# Design review: a nanobody against a bacterial Smr domain-containing protein

Target, a bacterial Smr domain-containing protein: METLDLHGVRHSQVDEKIRCFLNFVDLPCEIVTGNSSEMKTIARKIIKEYNWFCHERDSYNHGTLIVTEDKI

Starting nanobody (VHH): QVQLVESGGGVVQTGDSLMLSCTVSGHHSSPIDVGWFRQTPRKQREFVAAIDYIDGITIYGNSVKGRFTVSRDNAKNMVYLRMNSLKPEDTAVYFCAVAYRYRDSSGELILENYWGQGTQVTVSS

Computed backbone of the complex, before any changes:
Amino acid sequence: METLDLHGVRHSQVDEKIRCFLNFVDLPCEIVTGNSSEMKTIARKIIKEYNWFCHERDSYNHGTLIVTEDKI
Amino acid sequence: QVQLVESGGGVVQTGDSLMLSCTVSGHHSSPIDVGWFRQTPRKQREFVAAIDYIDGITIYGNSVKGRFTVSRDNAKNMVYLRMNSLKPEDTAVYFCAVAYRYRDSSGELILENYWGQGTQVTVSS
């Protein structure tokens, strides 16, 4: 499962980095947003534009999104 | 129609470096992102690296982070993959690919990928 880590990525670059990642990797994949609500909002919006779904990986660790082709 | 040709593959030793090139040609009016993939007989095709058209933002697969660098020269329509600290596990056919993102008439996002023929990299112990 491929992982995009957004830690240390400038907010101005986050949108294109997510899009470039989603264009090439197989699903499921992971996007590490950390606890930033702003990064989660950006990531969820883009994933919805791709007609894909996401959920948090863990009930304890909310900083990682799993991206899937179908709703789980 | 976009065409991709990979070059620079060969046989090298563990610890060596190698640089692959991808020539992207053909007519296209939209920005394109370029990615590198690799395929071995034992595993599914693996994502290696990608670079976006506009800002040169790079993305790396988990197995190559810190060892491989993707770059591009838009004036020459070239994308490069520099592979350092090569291991036998890096032995594969390496492909470059391009991705287009566009919306169809219903507004739905469509993703199309086009692939090159691949170049063999073999890393000897």
């Amino acid at each position: 499962m491929e992982t995009l880590d957004l830690h240390g990525v400038r907010h101005s670059q986050v949108d294109e980095k997510i899009r470039c990642f989603l264009n090439f990797v197989d699903l499921p994949c992971e996007i590490v947003t950390g606890n930033s609500s702003e990064m989660k909002t950006i990531a969820r919006k883009i994933i919805k534009e791709y007609n894909w779904f996401c959920h948090e990986r863990d009930s304890y660790n909310h900083g990682t999104l799993i991206v899937t082709e179908d709703k789980i | 129609q976009v065409q991709l040709v990979e070059s620079g593959g060969g046989v090298v030793q563990t610890g060596d470096s190698l640089m692959l090139s991808c020539t992207v040609s053909g007519h296209h009016s939209s920005p394109i992102d370029v990615g590198w993939f690799r395929q071995t007989p034992r595993k599914q095709r693996e994502f290696v690296a990608a670079i976006d058209y506009i800002d040169g933002i790079t993305i790396y697969g988990n197995s190559v982070k810190g060892r491989f660098t993707v770059s591009r020269d838009n004036a020459k329509n070239m994308v490069y993959l520099r592979m350092n600290s090569l291991k036998p596990e890096d032995t594969a056919v390496y492909f470059c690919a391009v991705a287009y993102r566009y919306r169809d008439s219903s507004g739905e996002l469509i993703l199309e990928n086009y692939w090159g023929q691949g170049t063999q990299v073999t890393v000897s112990s």

The site centres on a target helix bearing Gln13, Glu16, Lys17, Cys20, Phe21, Asn23 and Phe24, and extends to the N-terminus and to Glu49 and Tyr50. The nanobody meets it with all three CDRs and part of its framework. Residues are numbered sequentially along each chain, not by an antibody scheme.

All structures and binding outcomes here are computed, not measured. Each round modifies the reference, the best design so far, beginning with the starting nanobody.

## 1. Position 58

The first swap is leucine in place of Thr58, a CDR2 residue with a backbone hydrogen bond to the target's Lys17. Predicted affinity is much lower, and the reference stands. The variant has no reliable modelled placement. Leucine could make the same backbone bond, so threonine may matter through the local shape it supports.

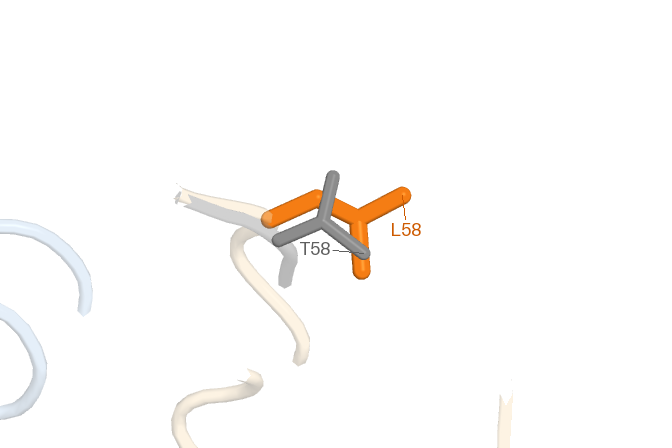
Leucine in place of Thr58, overlaid on the earlier pose, with the old side chain gray, the new one orange and no target residue (otherwise blue) near enough to draw. These views use one predicted model apiece and draw its polar contacts as dashes; some don't hold up in repeat predictions, and the text doesn't count them.

## 2. Position 35

Leucine goes in place of Gly35 in CDR1, which only grazes the target's Phe24. This is predicted to impair binding severely and is dropped. No dependable complex emerges, perhaps because a side chain here fills space that Phe24 needs.

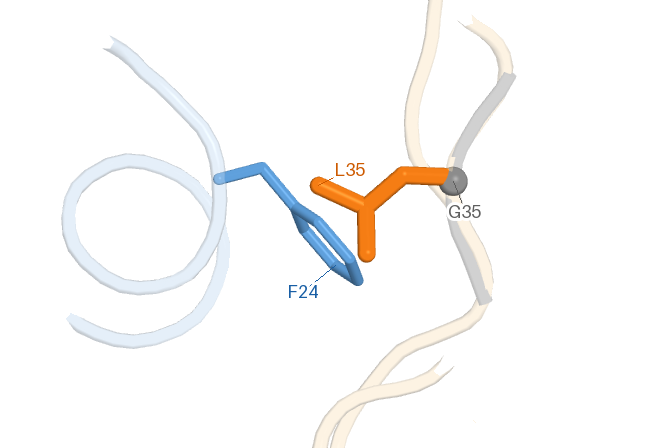
Leucine in place of Gly35, overlaid on the earlier pose, with the target's Phe24.

## 3. Position 113

This round tries lysine in place of Asn113, a CDR3 residue that brushes the target's Asn23. The variant comes out ahead in the prediction and becomes the reference.

Lys113 lies against the target's Phe24, and its long aliphatic stem may help cover the ring. The contacts explain the gain only partly, since the binder's Asp33 loses its hold on Cys20 and Asn23, and Arg45 its salt bridge to the target's Asp26.

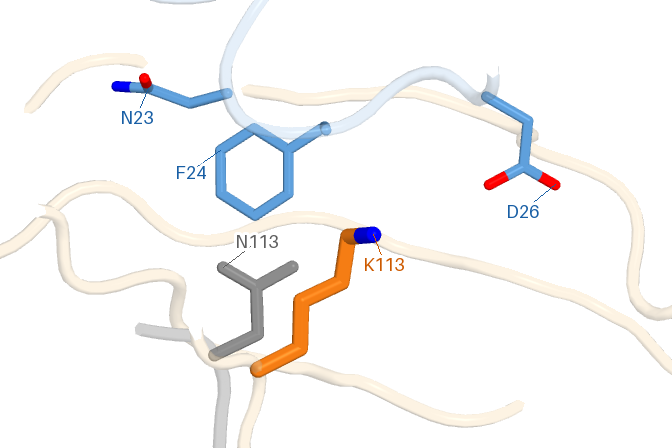
Lysine in place of Asn113, with the target's Asn23, Phe24 and Asp26.

## 4. Position 51

Next is tryptophan in place of Ile51 in CDR2, which has marginal contact with the target's Cys20. The predicted effect is strongly negative, so isoleucine stays. Tryptophan is just as remote from Cys20, and the binder's Arg101 loses a hydrogen bond to Asn23. This position probably supports CDR2 from within the nanobody.

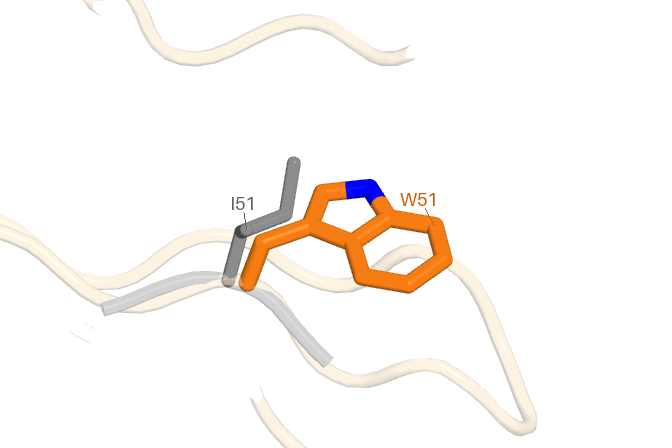
Tryptophan in place of Ile51, with no target residue near enough to draw.

## 5. Position 103

Serine is tried in place of Arg103, which hydrogen-bonds from CDR3 to the backbone of the target's Glu49. Predicted affinity is about the same, and the reference is unchanged. Serine makes no lasting contact, suggesting that the arginine's bond contributes little.

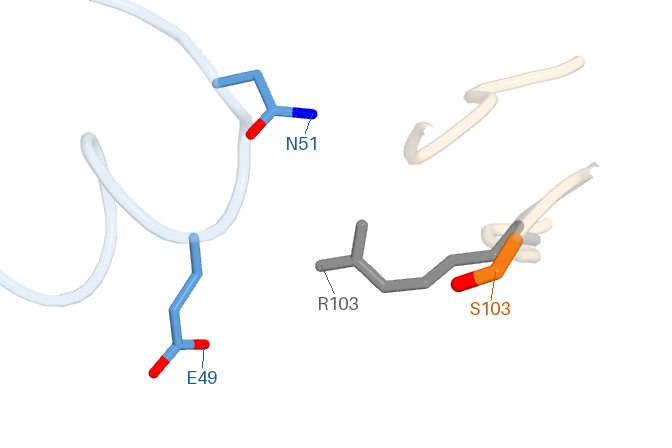
Serine in place of Arg103, with the target's Glu49 and Asn51.

## 6. Position 33

The swap is arginine in place of Asp33, a CDR1 residue resting against the target's Phe24. It is predicted to diminish binding sharply and is set aside. The model cannot settle on a binding arrangement. A larger side chain without the carboxylate may fit poorly this close to the helix.

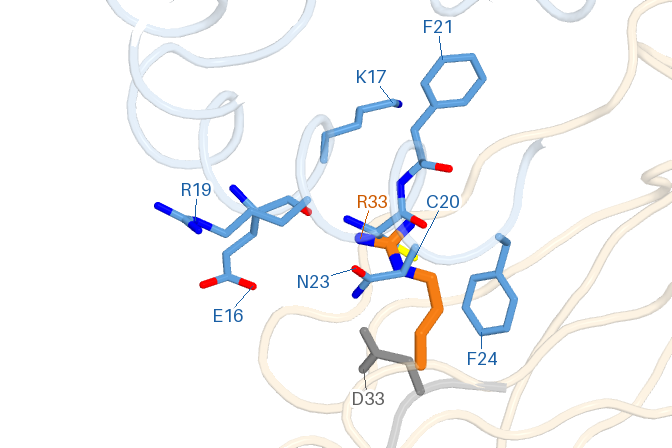
Arginine in place of Asp33, overlaid on the earlier pose, with target residues including Arg19, Cys20, Asn23 and Phe24.

## 7. Position 50

Here leucine goes in place of Ala50 in CDR2, another neighbour of the target's Phe24. The variant comes out far behind in the prediction, and alanine is retained.

Leu50 reaches both Cys20 and Phe24, but the binder's Phe47 loses Phe24 and Asn62 loses its bond to the target's Met1. Phe47 gains a backbone bond to Glu2, and Ile59 a contact with Leu4. The added bulk seems to shift the target out of a better fit.

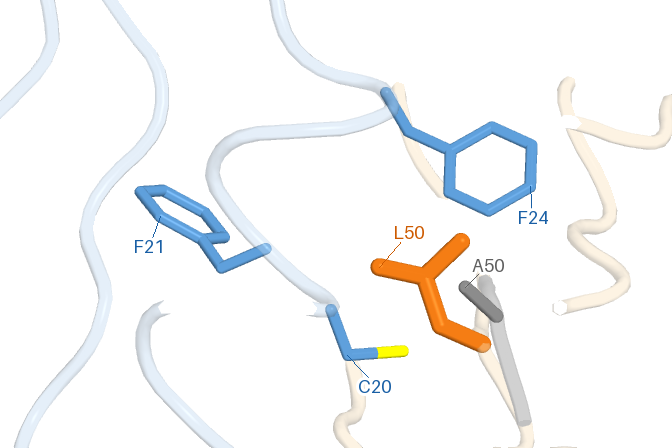
Leucine in place of Ala50, with the target's Cys20, Phe21 and Phe24.

## 8. Position 51

This round puts leucine in place of Ile51, the CDR2 residue just within reach of the target's Cys20. Predicted affinity is far lower, and the swap is discarded.

Leucine also only skims Cys20. The binder's Asp33 and Arg45 recover their polar contacts, while Asn62 loses its bonds to the target's Met1 and Glu2. Since an isomer fares poorly, as tryptophan does, isoleucine's β-branched shape probably matters.

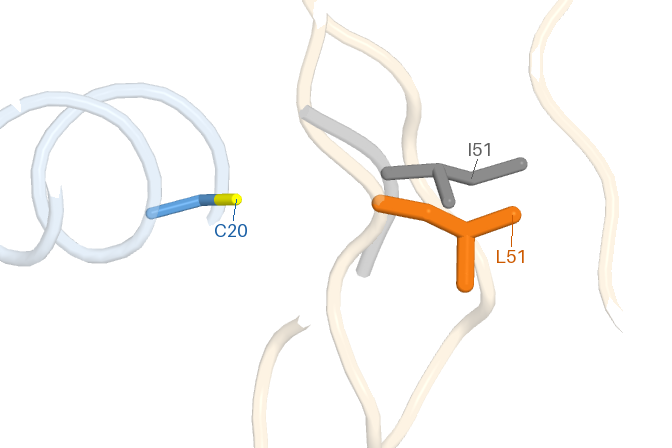
Leucine in place of Ile51, with the target's Cys20.

## 9. Position 109

Phenylalanine goes in place of Leu109, which sits in CDR3 against the target's Tyr50. The predicted effect is neutral, and leucine remains. Phe109 meets the same tyrosine, so either hydrophobic side chain appears adequate.

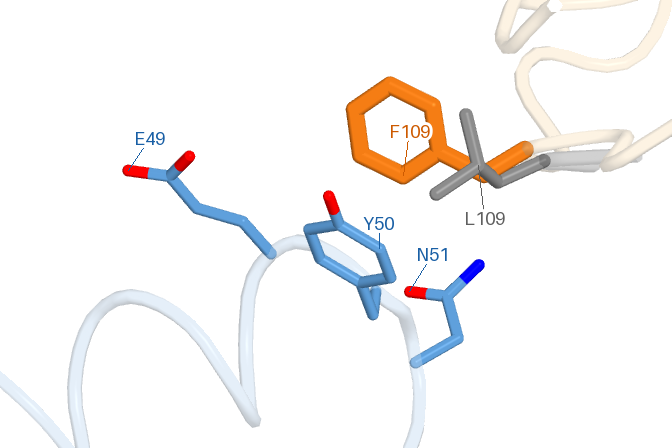
Phenylalanine in place of Leu109, with the target's Glu49, Tyr50 and Asn51.

## 10. Positions 109 and 111

Two CDR3 swaps come together: glutamate in place of Leu109 and phenylalanine in place of Leu111. The leucines touch the target's Tyr50 and Asn23, respectively. The pair is predicted to impair binding greatly and is not kept.

Phe111 still meets Asn23, but Glu109 has no stable partner, and the binder's Ile57 loses Gln13 and Lys17. Trading a hydrophobic contact for an acid near the target's Glu49 could be costly, though neither swap is tested alone.

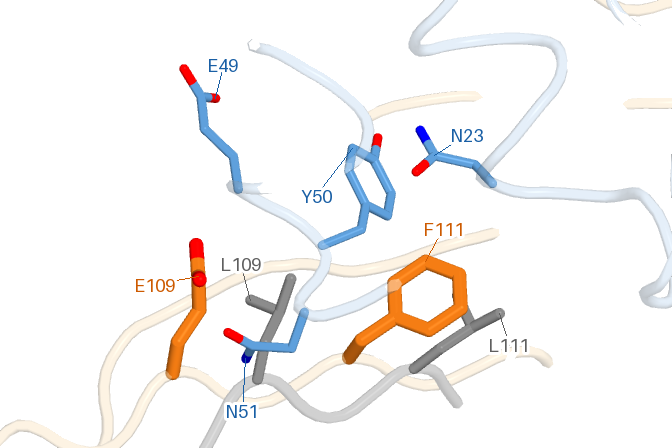
Glutamate in place of Leu109 and phenylalanine in place of Leu111, with the target's Asn23, Glu49, Tyr50 and Asn51.

## 11. Position 101

The swap is isoleucine in place of Arg101 in CDR3, which touches the target's Asn23 and Tyr50 and hydrogen-bonds to the former. It is predicted to boost binding, and the variant becomes the reference.

Ile101 keeps contact with Asn23 without the hydrogen bond, and the binder's Asp55 now reaches Glu16. A compact, uncharged side chain may sit more easily here than a long cation that must shed water.

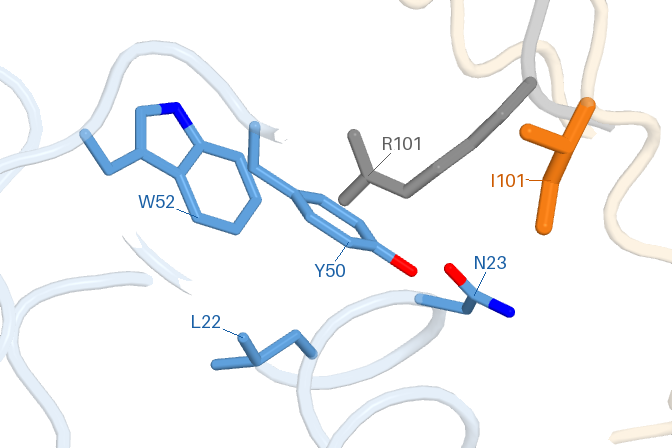
Isoleucine in place of Arg101, with the target's Leu22, Asn23, Tyr50 and Trp52.

## 12. Positions 52 and 57

CDR2 receives serine in place of Asp52 and leucine in place of Ile57. Asp52 sits against the target's like-charged Glu16, while Ile57 spans Gln13, Glu16 and Lys17. Predicted affinity is higher, and both swaps are carried forward.

Ser52 hydrogen-bonds to Glu16 and touches Cys20, and the binder's Ile54 gains a backbone bond to Glu16. Leu57 keeps the same partners. Turning a repulsion into a hydrogen bond is a plausible cause, but the two swaps' contributions cannot be separated.

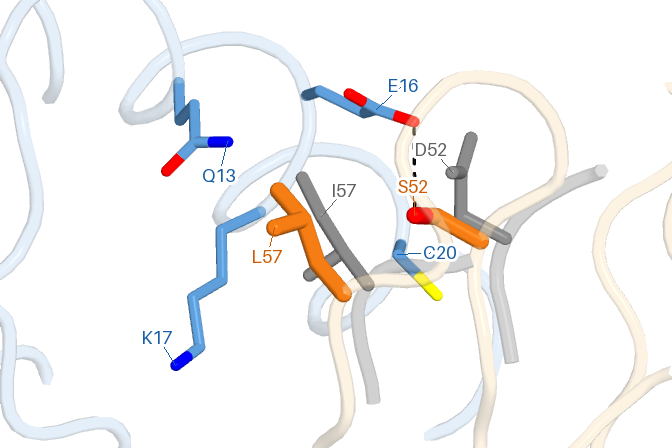
Serine in place of Asp52 and leucine in place of Ile57, with the target's Gln13, Glu16, Lys17 and Cys20.

## 13. Position 33

Leucine is tried in place of Asp33, which now touches the target's Cys20 and Phe24. The predicted effect is heavily negative, so aspartate stays. As with arginine, the binding geometry is uncertain. Despite its nonpolar neighbours, the position seems to need aspartate's small size, its charge or both.

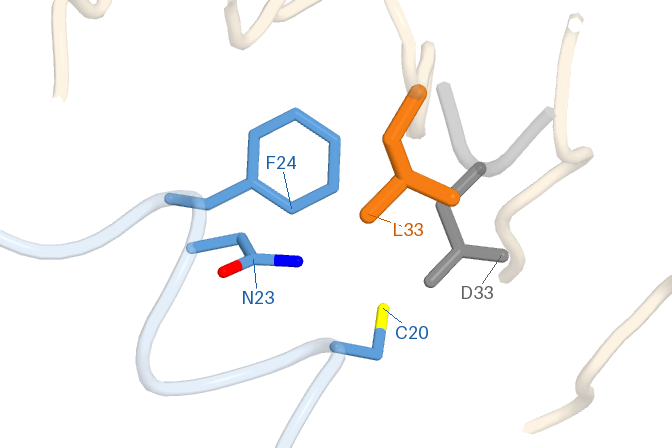
Leucine in place of Asp33, with the target's Cys20, Asn23 and Phe24.

## 14. Position 109

Phenylalanine in place of Leu109 is tested on the current reference, where leucine still meets the target's Tyr50. The variant comes out level in the prediction and is not adopted. The ring preserves the Tyr50 contact and apparently adds nothing.

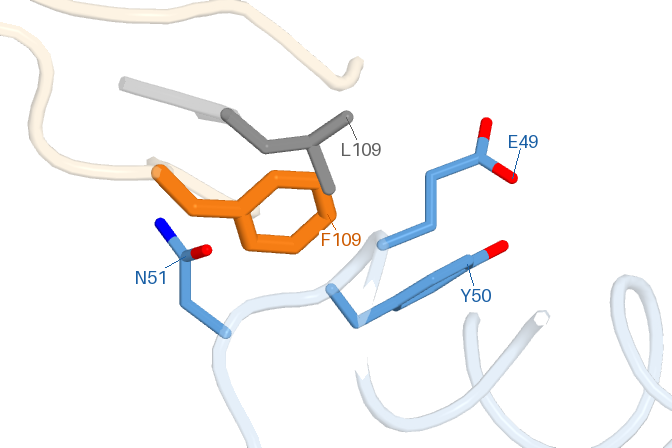
Phenylalanine in place of Leu109, with the target's Glu49, Tyr50 and Asn51.

## 15. Position 101

Threonine goes in place of Ile101, by now in contact with the target's Asn23 and Tyr50. Predicted affinity is essentially unchanged, and the reference holds.

Thr101 keeps only Tyr50, while the binder's Arg103 forms a salt bridge with Glu49 and Lys113 regains Phe24. Compactness and neutrality may matter more here than hydrophobicity.

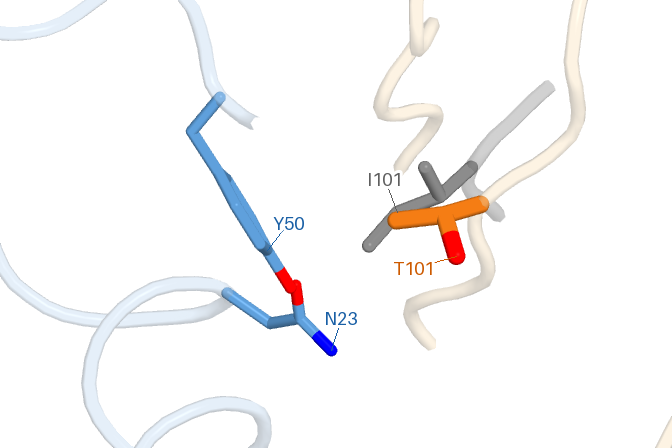
Threonine in place of Ile101, with the target's Asn23 and Tyr50.

## 16. Position 103

This round puts tyrosine in place of Arg103, which in the reference only grazes the target's Glu49. Predicted binding is much the same, so arginine remains. Tyr103 hydrogen-bonds to Glu49 and the binder's Lys113 returns to Phe24, but Ile101 loses Asn23. As with serine, bonding at this edge seems to count for little.

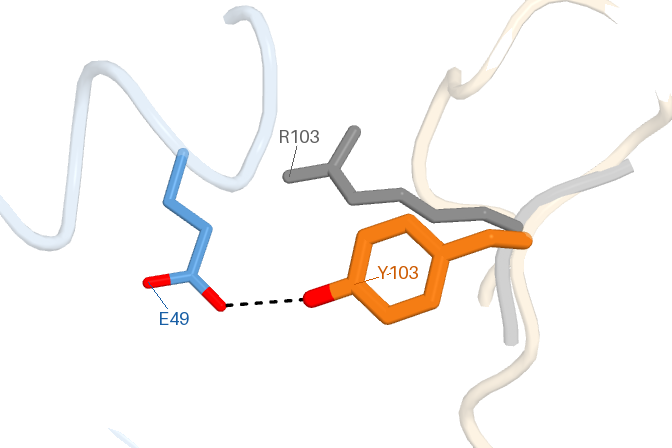
Tyrosine in place of Arg103, with the target's Glu49.

## The resulting design

The best design is the reference from round 12, carrying Ser52, Leu57, Ile101 and Lys113. Its predicted affinity is much higher than the starting nanobody's, and its interface is modelled with confidence.

Final nanobody: QVQLVESGGGVVQTGDSLMLSCTVSGHHSSPIDVGWFRQTPRKQREFVAAISYIDGLTIYGNSVKGRFTVSRDNAKNMVYLRMNSLKPEDTAVYFCAVAYIYRDSSGELILEKYWGQGTQVTVSS

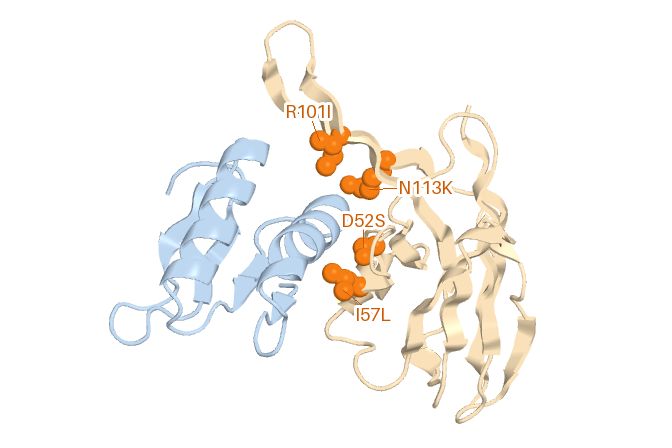
The final complex, with the target pale blue, the binder pale orange and side chains that differ from the start as orange spheres.

## What this target wants

The predictions favor a close fit around the target's Cys20 and Phe24. The binder's Asp33, Phe37, Phe47, Ala50 and Ala99 surround Phe24, and Ile59 covers Lys17, Cys20 and Phe21. Larger side chains at Asp33, Gly35 or Ala50 are best avoided. Ile51 and Thr58 are also worth preserving, probably for the shape of CDR2, as are the bonds from Asn62 to the target's N-terminus.

At the target's Glu16, the favored arrangement is a small hydrogen-bond donor at binder position 52 instead of an acid, with leucine at 57, though these are tested only together.

Toward the target's Asn23 and Tyr50, the predictions favor isoleucine or threonine at binder position 101, leucine or phenylalanine at 109, and no move to the Glu109 and Phe111 pair. Lysine is preferred to asparagine at 113, although its Phe24 contact comes and goes. Position 103 accepts arginine, serine or tyrosine, and bonds from there to Glu49 bring no predicted gain.